Side-chain changes in a minibinder against a Cd(II)/Pb(II)-responsive regulator

A tyrosine in a loop, directly beside an arginine, marked the binding site on this Cd(II)/Pb(II)-responsive transcriptional regulator from Pseudomonadota. Nearby helices offered a small nonpolar patch bordered by glutamates and arginines. Structures and binding changes alike were computed, not measured, with each variant judged by how a structure prediction model rated its interface.

Target sequence: MRIGELARQAGTEVETIRYYEKEGLLSAPARNASGYRMYQSQHLSELNFILHCRSLDMSLAEIRQLANYRDNPALGCAETNAMIDQHIQNVHQQLDKLHRLEQQLIMLRERCTDEYPANKQCGILQTLLTAAEQAPSPCKCRGVLNSLIAAAEGESCPCHSAESCSLQREAERCSHTACQHE

Starting binder, 66 residues: GPEDDLSPSDRRLLNRYKDLLRQYGGDVNEAYLAFESAMYGHFPSQDEVDDFYDRYMKPYSRARFQ

This is the structural model for those sequences.
């Protein structure tokens, strides 16, 4: 089949297939007499495997390792189990971060007195404006909003100090890994 | 831009792809599938097909329907 039909059957784009072939994850297709790429059902199976692994948030390097296990079934499952366990831990960490963000947004929302703020500025805006005057830049470890709230409440984030962020020896309130910003 | 450098025949080919994208409501996969035979009939090599895709089709599809 040509690349267009492979993309249709896998539910992906031609660009994605060409990328995985270039990265060595998808096997090179045979060439017809005119030199054009011709894909087989094996390529569809490989592509579906790659797409399923990507849906679990696996990196290309991790997918390469899983492909080696798939091709060498005599290998044990210990490395695969460890990789899945690490992904479960990463998901738990992200859930914790999102839960903290949710609680902080609820707290921020509760600072606003609704449609009856006679001569009073909105509490949400007052909080954000006060924090912006005190904090020179937002910390990626806490996100923009949370960093501004923390600064307005007098909390410091080591990520706003270049020395603390780069040296990472004194950070107790912020992950220095997140301070390197992806 | 880059389309201004196309030969008249290559421009007609690109316009045919643009029309197919419109026909399929921006469905890149269906438009590509319907267009693929025309592209391979037009260019004598895989390298020219790949170059036309990379330079004119991919950027158009992403700018219009992404």
């Amino acid at each position: 089949m040509r690349i267009g039909e492979l993309a249709r059957q896998a539910g992906t784009e031609v660009e994605t297939i060409r990328y995985y072939e270039k990265e060595g994850l998808l096997s090179a297709p045979a060439r017809n007499a005119s030199g054009y790429r011709m894909y087989q059902s094996q390529h569809l199976s490989e592509l579906n495997f790659i797409l399923h692994c990507r849906s679990l948030d696996m990196s290309l390097a991790e997918i390469r390792q899983l492909a080696n296990y798939r091709d060498n079934p005599a290998l044990g499952c210990a490395e695969t189990n460890a990789m899945i366990d690490q992904h479960i831990q990463n998901v738990h960490q992200q859930l914790d971060k999102l839960h903290r963000l949710e609680q902080q947004l609820i707290m921020l929302r509760e600072r606003c007195t609704d449609e009856y703020p006679a001569n009073k500025q909105c509490g949400i805006l007052q909080t954000l404006l006060t924090a912006a005057e005190q904090a020179p830049s937002p910390c990626k470890c806490r996100g923009v909003l949370n960093s501004l709230i923390a600064a307005a409440e007098g909390e410091s984030c080591p990520c706003h100090s270049a020395e603390s962020c780069s040296l990472q020896r004194e950070a107790e309130r912020c992950s220095h890994t997140a301070c390197q910003h992806e | 831009g880059p389309e201004d450098d196309l030969s008249p025949s290559d421009r007609r080919l690109l316009n045919r792809y643009k029309d197919l994208l419109r026909q399929y409501g921006g469905d890149v996969n269906e438009a590509y599938l319907a267009f693929e035979s025309a592209m391979y009939g037009h260019f004598p090599s895989q390298d020219e097909v790949d170059d036309f895709y990379d330079r004119y089709m991919k950027p158009y599809s992403r700018a219009r329907f992404q």

The binder faced the site with its second and third helices and adjoining loops. The starting design was the first running best, and every change was made to the binder.

Design 1. Changing glutamate 36 to aspartate, serine 37 to phenylalanine and tyrosine 53 to glutamine weakened predicted binding. In helix 2, Glu36 had hydrogen-bonded to the backbone of target Gly4, and Ser37 to target Arg2. In helix 3, Tyr53 had rested on target Val14. No reliable pose emerged, but aspartate has less reach and phenylalanine cannot make serine's hydrogen bond.

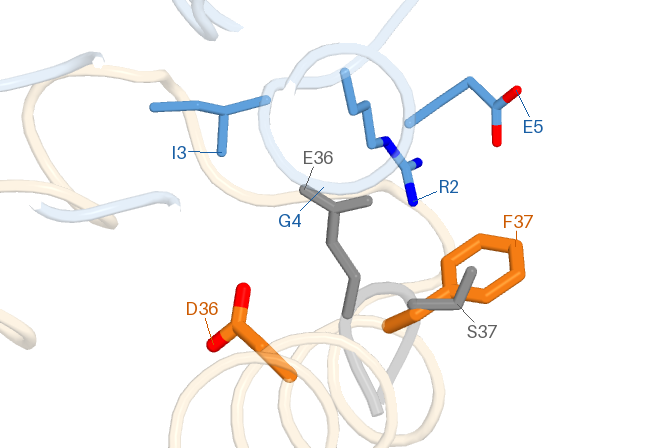
Glutamate 36 to aspartate and serine 37 to phenylalanine near target Arg2, Gly4 and Glu5, with old side chains gray, new ones orange and target residues blue. Dashes in these pictures mark polar contacts in a single prediction; some don't hold up in repeat predictions, and the text doesn't count them.

Design 2. With tyrosine 32 to tryptophan and tyrosine 53 to phenylalanine, the design ranked lower. Tyr32, in helix 2, had covered the target's nonpolar patch of Ile3, Gly4 and Val14. Both replacements were aromatic, yet placement became uncertain, suggesting that ring size or a hydroxyl mattered.

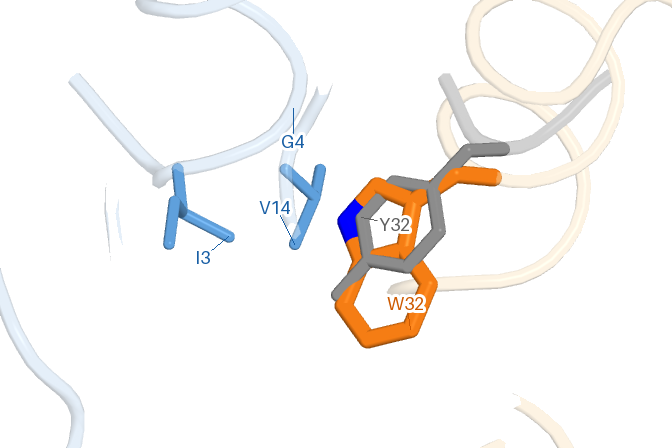
Tyrosine 32 to tryptophan beside target Ile3, Gly4 and Val14.

Design 3. Tyrosine 32 to phenylalanine and leucine 33 to arginine greatly reduced predicted binding. Leu33 had lain against target Glu5. Arginine could in principle pair with that acid, but might also be repelled by target Arg8. Without a dependable pose, this could not be separated from the loss of the Tyr32 hydroxyl.

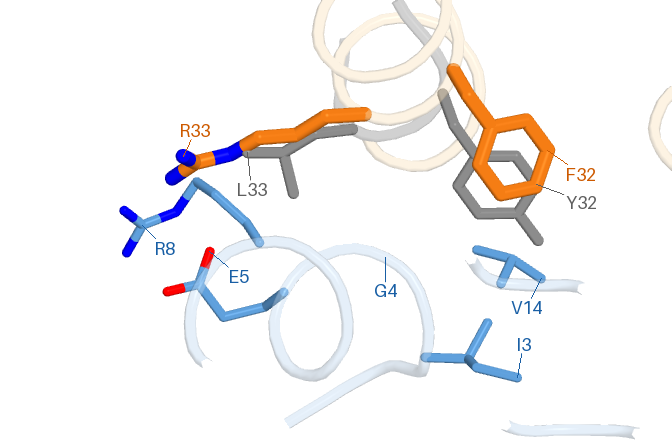
Leucine 33 to arginine and tyrosine 32 to phenylalanine near target Gly4, Glu5, Arg8 and Val14.

Design 4. The combination of tyrosine 32 to threonine, tyrosine 40 to phenylalanine and tyrosine 53 to glycine ranked far lower. Tyr40, in helix 2, had leaned on target Arg2 and Tyr36. The other changes removed the rings that met target Val14, probably leaving too little nonpolar surface to settle the binder in place.

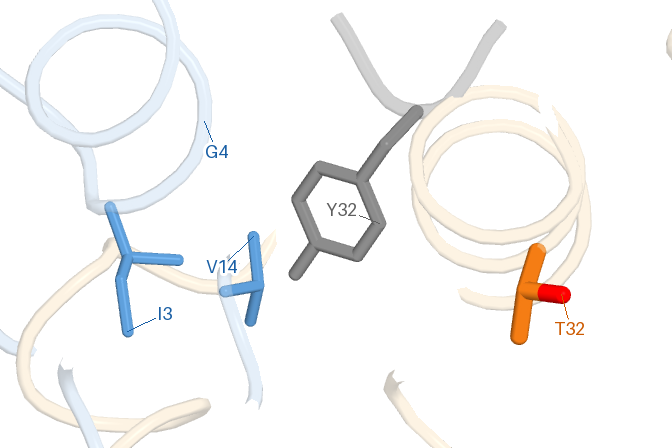
Tyrosine 32 to threonine beside target Ile3, Gly4 and Val14.

Design 5. After glutamate 30 to isoleucine, tyrosine 32 to phenylalanine and tyrosine 53 to phenylalanine, predicted binding was much weaker. Glu30, in helix 2, had only grazed target Arg8, and the tyrosines had made packing contacts that phenylalanine should be able to keep. Those contacts did not explain why the pose became unreliable.

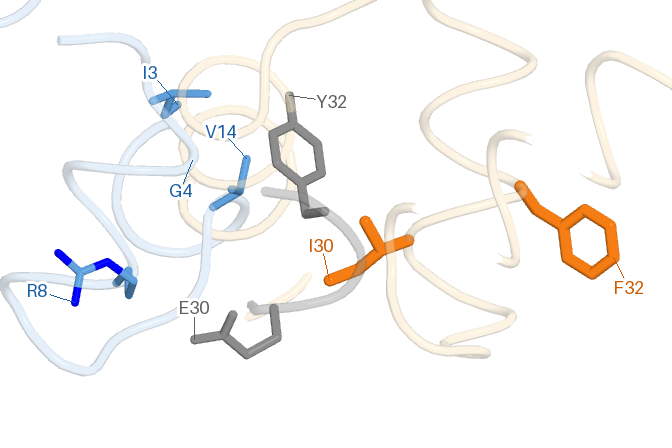
Tyrosine 32 to phenylalanine and glutamate 30 to isoleucine near target Ile3, Arg8 and Val14.

Design 6. Leucine 33 to tyrosine, glutamine 46 to glutamate and tyrosine 53 to phenylalanine ranked lower, with no well-defined pose. Gln46, in helix 3, had nestled against target Tyr36 and Arg37 and hydrogen-bonded to the latter's backbone. Glutamate suits a nearby arginine in charge but lacks the amide's hydrogen-bond donor, which was one possible cost.

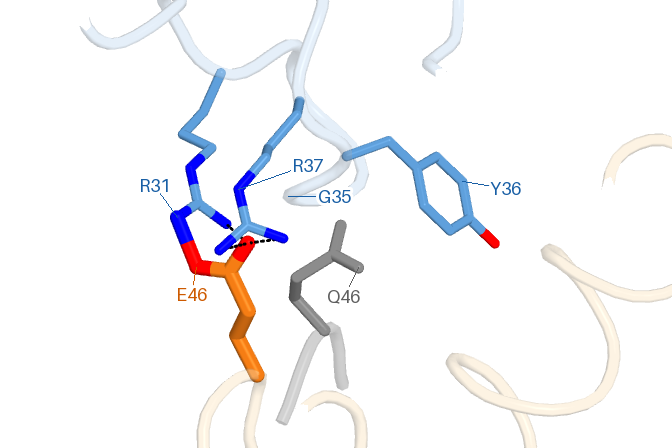
Glutamine 46 to glutamate beside target Gly35, Tyr36 and Arg37.

Design 7. With tyrosine 40 to tryptophan, tyrosine 53 to methionine and arginine 62 to asparagine, predicted binding was improved. Trp40 stayed on target Tyr36 but left Arg2, and Met53 lay against target Arg18 instead of Val14. In the C-terminal loop, a salt bridge from Arg62 to target Glu13 gave way to a backbone hydrogen bond from Asn62. Elsewhere, binder Asp54 gained a salt bridge to target Lys22, while Lys58 lost its bridge to target Glu15. No single change could be credited for this rearrangement, and all three passed into the new running best.

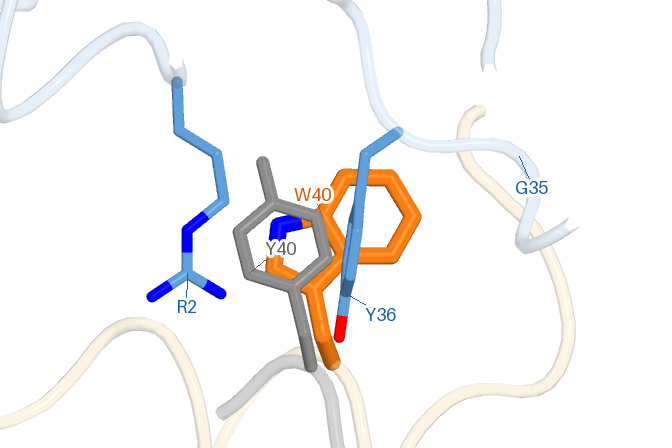
Tyrosine 40 to tryptophan beside target Arg2, Gly35 and Tyr36.

Design 8. Glycine 41 to alanine, methionine 53 to tyrosine and phenylalanine 65 to leucine made predicted binding stronger. The restored Tyr53 spanned target Val14, Glu15 and Arg18 and hydrogen-bonded to both the backbone and side chain of Glu15. A broad ring with a polar tip plausibly suited this mixed surface better than methionine. Position 41, in helix 2, made no lasting contact with either side chain. In the C-terminal loop, Leu65 kept the contact with target Tyr19 but lost that with Thr16. Binder Lys58 regained its bridge to target Glu15, and the bridge to target Lys22 disappeared. This became the running best, with the changes' separate contributions unresolved.

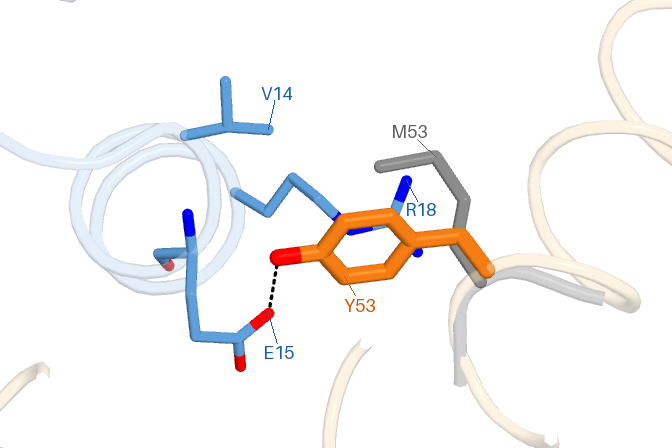
Methionine 53 to tyrosine beside target Val14, Glu15 and Arg18.

Design 9. Predicted binding fell sharply with tryptophan 40 to isoleucine, tyrosine 53 to lysine and alanine 63 to glutamate. Trp40 had by then covered target Arg2 and Tyr36, while Ala63, in the C-terminal loop, had touched target Glu13 and Glu15. The pose was unresolved, but losing both rings and placing an acid among acids were likely costs.

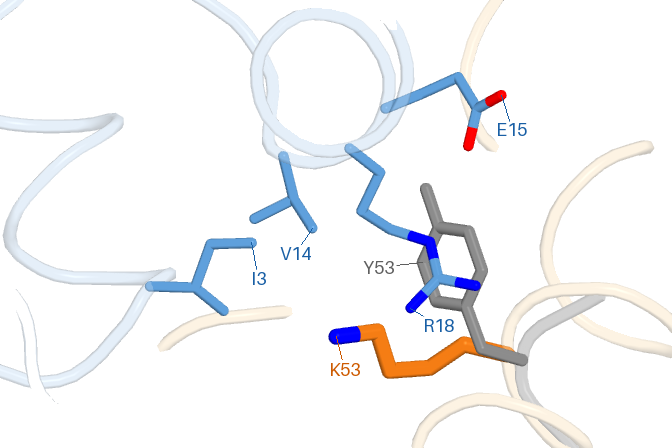
Tyrosine 53 to lysine near target Val14, Glu15 and Arg18.

Design 10. Methionine 39 to tyrosine with tyrosine 53 to asparagine ranked much lower and gave no trustworthy pose. Met39, in helix 2, had made no persistent target contact. Asparagine was probably too short to replace Tyr53 across target Val14, Glu15 and Arg18, although the new ring at 39 could also have disturbed the binder.

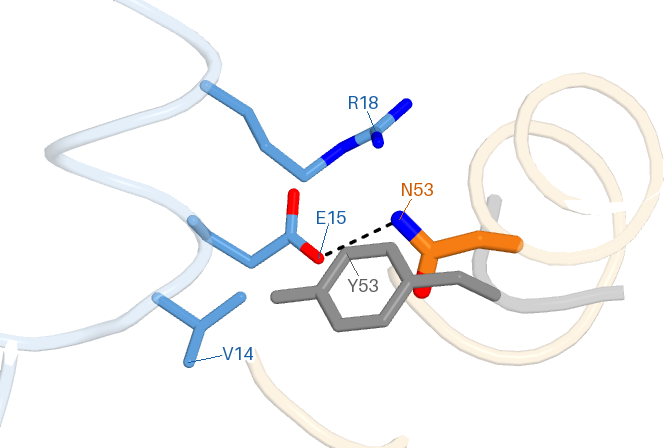
Tyrosine 53 to asparagine beside target Val14, Glu15 and Arg18.

Design 11. Changing phenylalanine 43 to isoleucine and leucine 65 to valine left predicted binding far weaker and the placement uncertain. Phe43, in the loop between helices 2 and 3, had bonded to target Tyr36 through its backbone, and Leu65 had rested on target Tyr19. Both replacements branch close to the backbone and may have reshaped these loops.

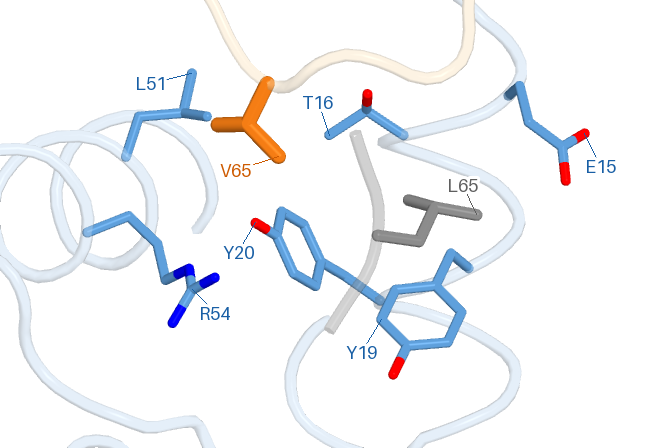
Leucine 65 to valine near target Thr16, Tyr19 and Arg54.

Design 12. Asparagine 29 to glycine, asparagine 62 to glutamine and leucine 65 to methionine ranked far lower. Asn29, in helix 2, had hydrogen-bonded to the backbone of target Thr12 and lain against Glu13, which Gly29 merely brushed. Gln62 lost the backbone bond to target Glu13 and only skimmed Glu15, and Met65 left target Tyr19. Binder Tyr53 also lost its hold on target Arg18 and the Glu15 backbone. Small gains along helix 2 apparently did not offset this loosening.

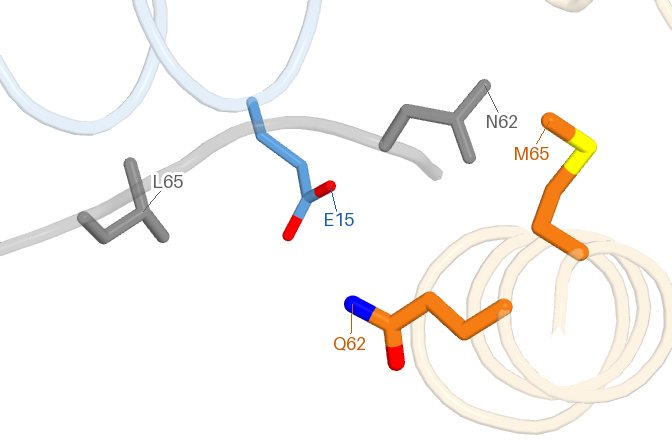
Leucine 65 to methionine and asparagine 62 to glutamine, shown with target Glu15.

Design 13. With aspartate 50 to tyrosine and glutamine 66 to phenylalanine, predicted binding was greatly reduced. Asp50, in helix 3, had formed salt bridges with target Arg18 and Arg37, whereas the terminal Gln66 had scarcely reached target Arg54. No firm pose remained, and the loss of negative charge between the arginines seemed the likelier cause.

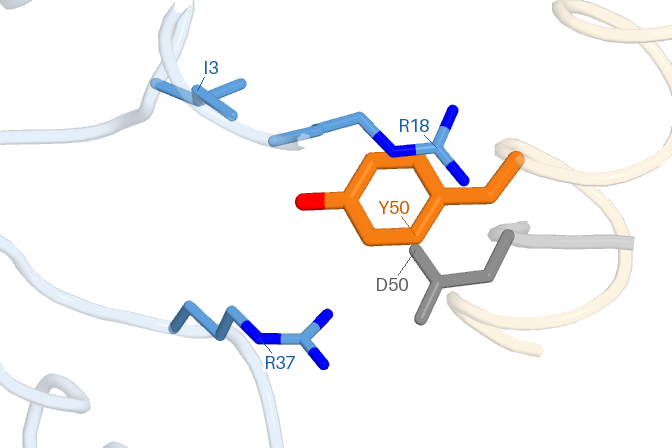
Aspartate 50 to tyrosine beside target Ile3, Arg18 and Arg37.

Design 14. The design carrying tyrosine 32 to asparagine, valine 49 to tryptophan and tyrosine 53 to lysine ranked much lower, without a credible pose. Polar side chains replaced both rings over target Val14, presumably weakening the packing there. Val49, in helix 3, had no regular target contact, and the added bulk brought no evident compensation.

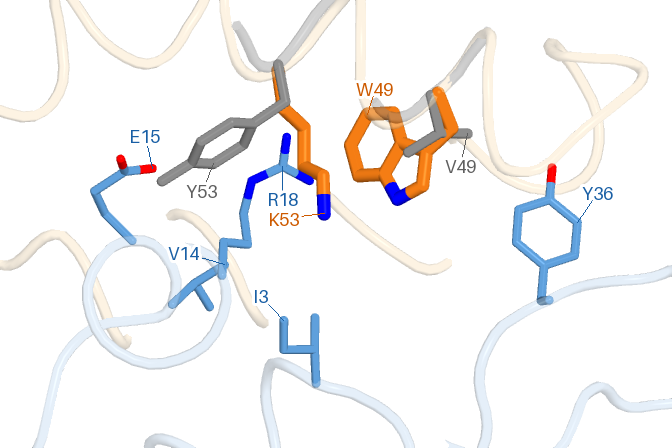
Tyrosine 53 to lysine and valine 49 to tryptophan near target Val14, Glu15, Arg18 and Tyr36.

Design 15. Asparagine 29 to tryptophan, tyrosine 32 to phenylalanine and asparagine 62 to leucine sharply weakened predicted binding. The asparagines had sat against target Thr12 and Glu13, a polar edge that may have tolerated large hydrophobic groups poorly. The pose was uncertain, and Phe32 had again been tested only alongside other changes.

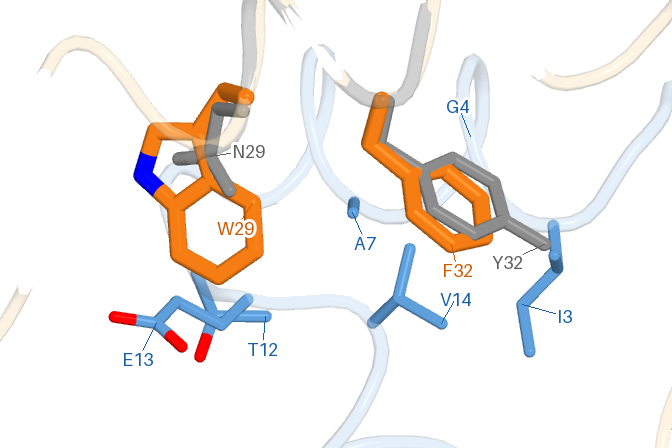
Asparagine 29 to tryptophan and tyrosine 32 to phenylalanine near target Ile3, Thr12, Glu13 and Val14.

Design 16. Phenylalanine 43 to tyrosine, aspartate 50 to methionine and glutamine 66 to valine ranked far lower, and the binder could not be placed reliably. Positions 43 and 66 had offered only a backbone bond and a glancing contact. Methionine, like tyrosine before it, could not form salt bridges with target Arg18 and Arg37, again suggesting a need for an acid at 50.

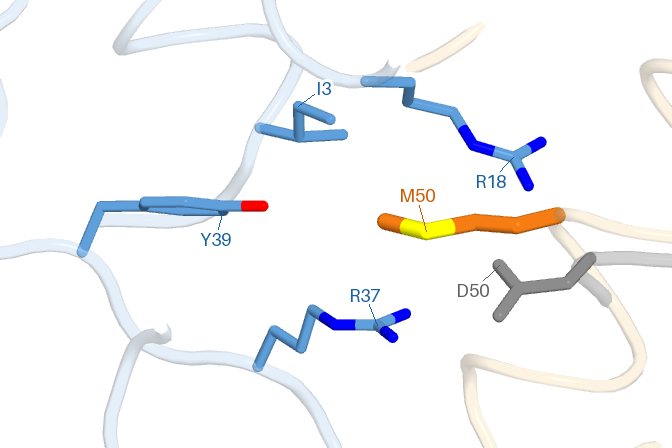
Aspartate 50 to methionine beside target Arg18, Arg37 and Tyr39.

Design 17. After lysine 18 to glutamine and tryptophan 40 to tyrosine, predicted binding was stronger. Position 18, in helix 1, stayed clear of steady target contact. Tyr40 lay on target Arg2 and Tyr36 as Trp40 had, but without the backbone bond to Tyr36. Binder Asn29 also lost its bond to target Thr12, and Glu36 its salt bridge to target Arg2, so the contacts did not explain the gain. Both changes were kept.

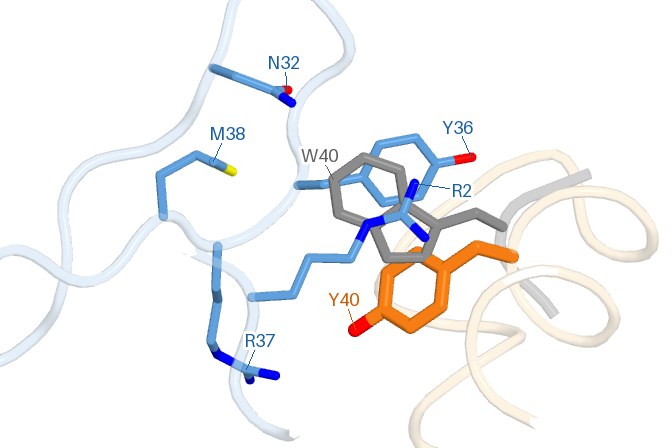
Tryptophan 40 to tyrosine beside target Arg2, Tyr36 and Arg37.

Design 17 was the best overall, ranking far higher than the start, with a confidently predicted interface. Positions 40 and 53 had returned to tyrosine, leaving Gln18, Ala41, Asn62 and Leu65 as the net differences.

Final binder: GPEDDLSPSDRRLLNRYQDLLRQYGGDVNEAYLAFESAMYAHFPSQDEVDDFYDRYMKPYSNARLQ

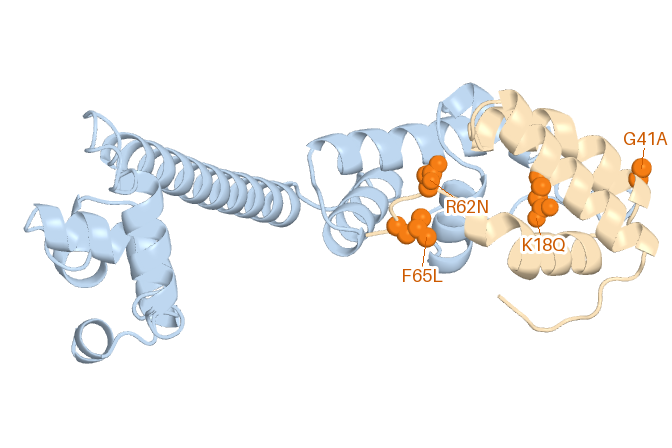
The final complex, with the target pale blue, the binder pale orange and side chains that differ from the start as orange spheres.

The predictions favored a binder with tyrosine at 32 over target Ile3, Gly4 and Val14, tyrosine at 53 across target Val14, Glu15 and Arg18, and an aromatic ring at 40 against target Arg2 and Tyr36. Around these, the preferred designs kept Asp50 between target Arg18 and Arg37, Lys58 paired with target Glu15, and Glu36 and Gln46 bonded to the target backbone. In the C-terminal loop they favored Asn62 and Ala63, whose backbones met target Glu13, and Leu65 on target Tyr19. Changes to avoid were replacing Tyr32, neutralizing position 50, putting glycine, lysine or a polar amide at 53, and altering Asn29 or shortening Leu65. Because every design combined several changes, these computed preferences were better supported as a pattern than at any single position.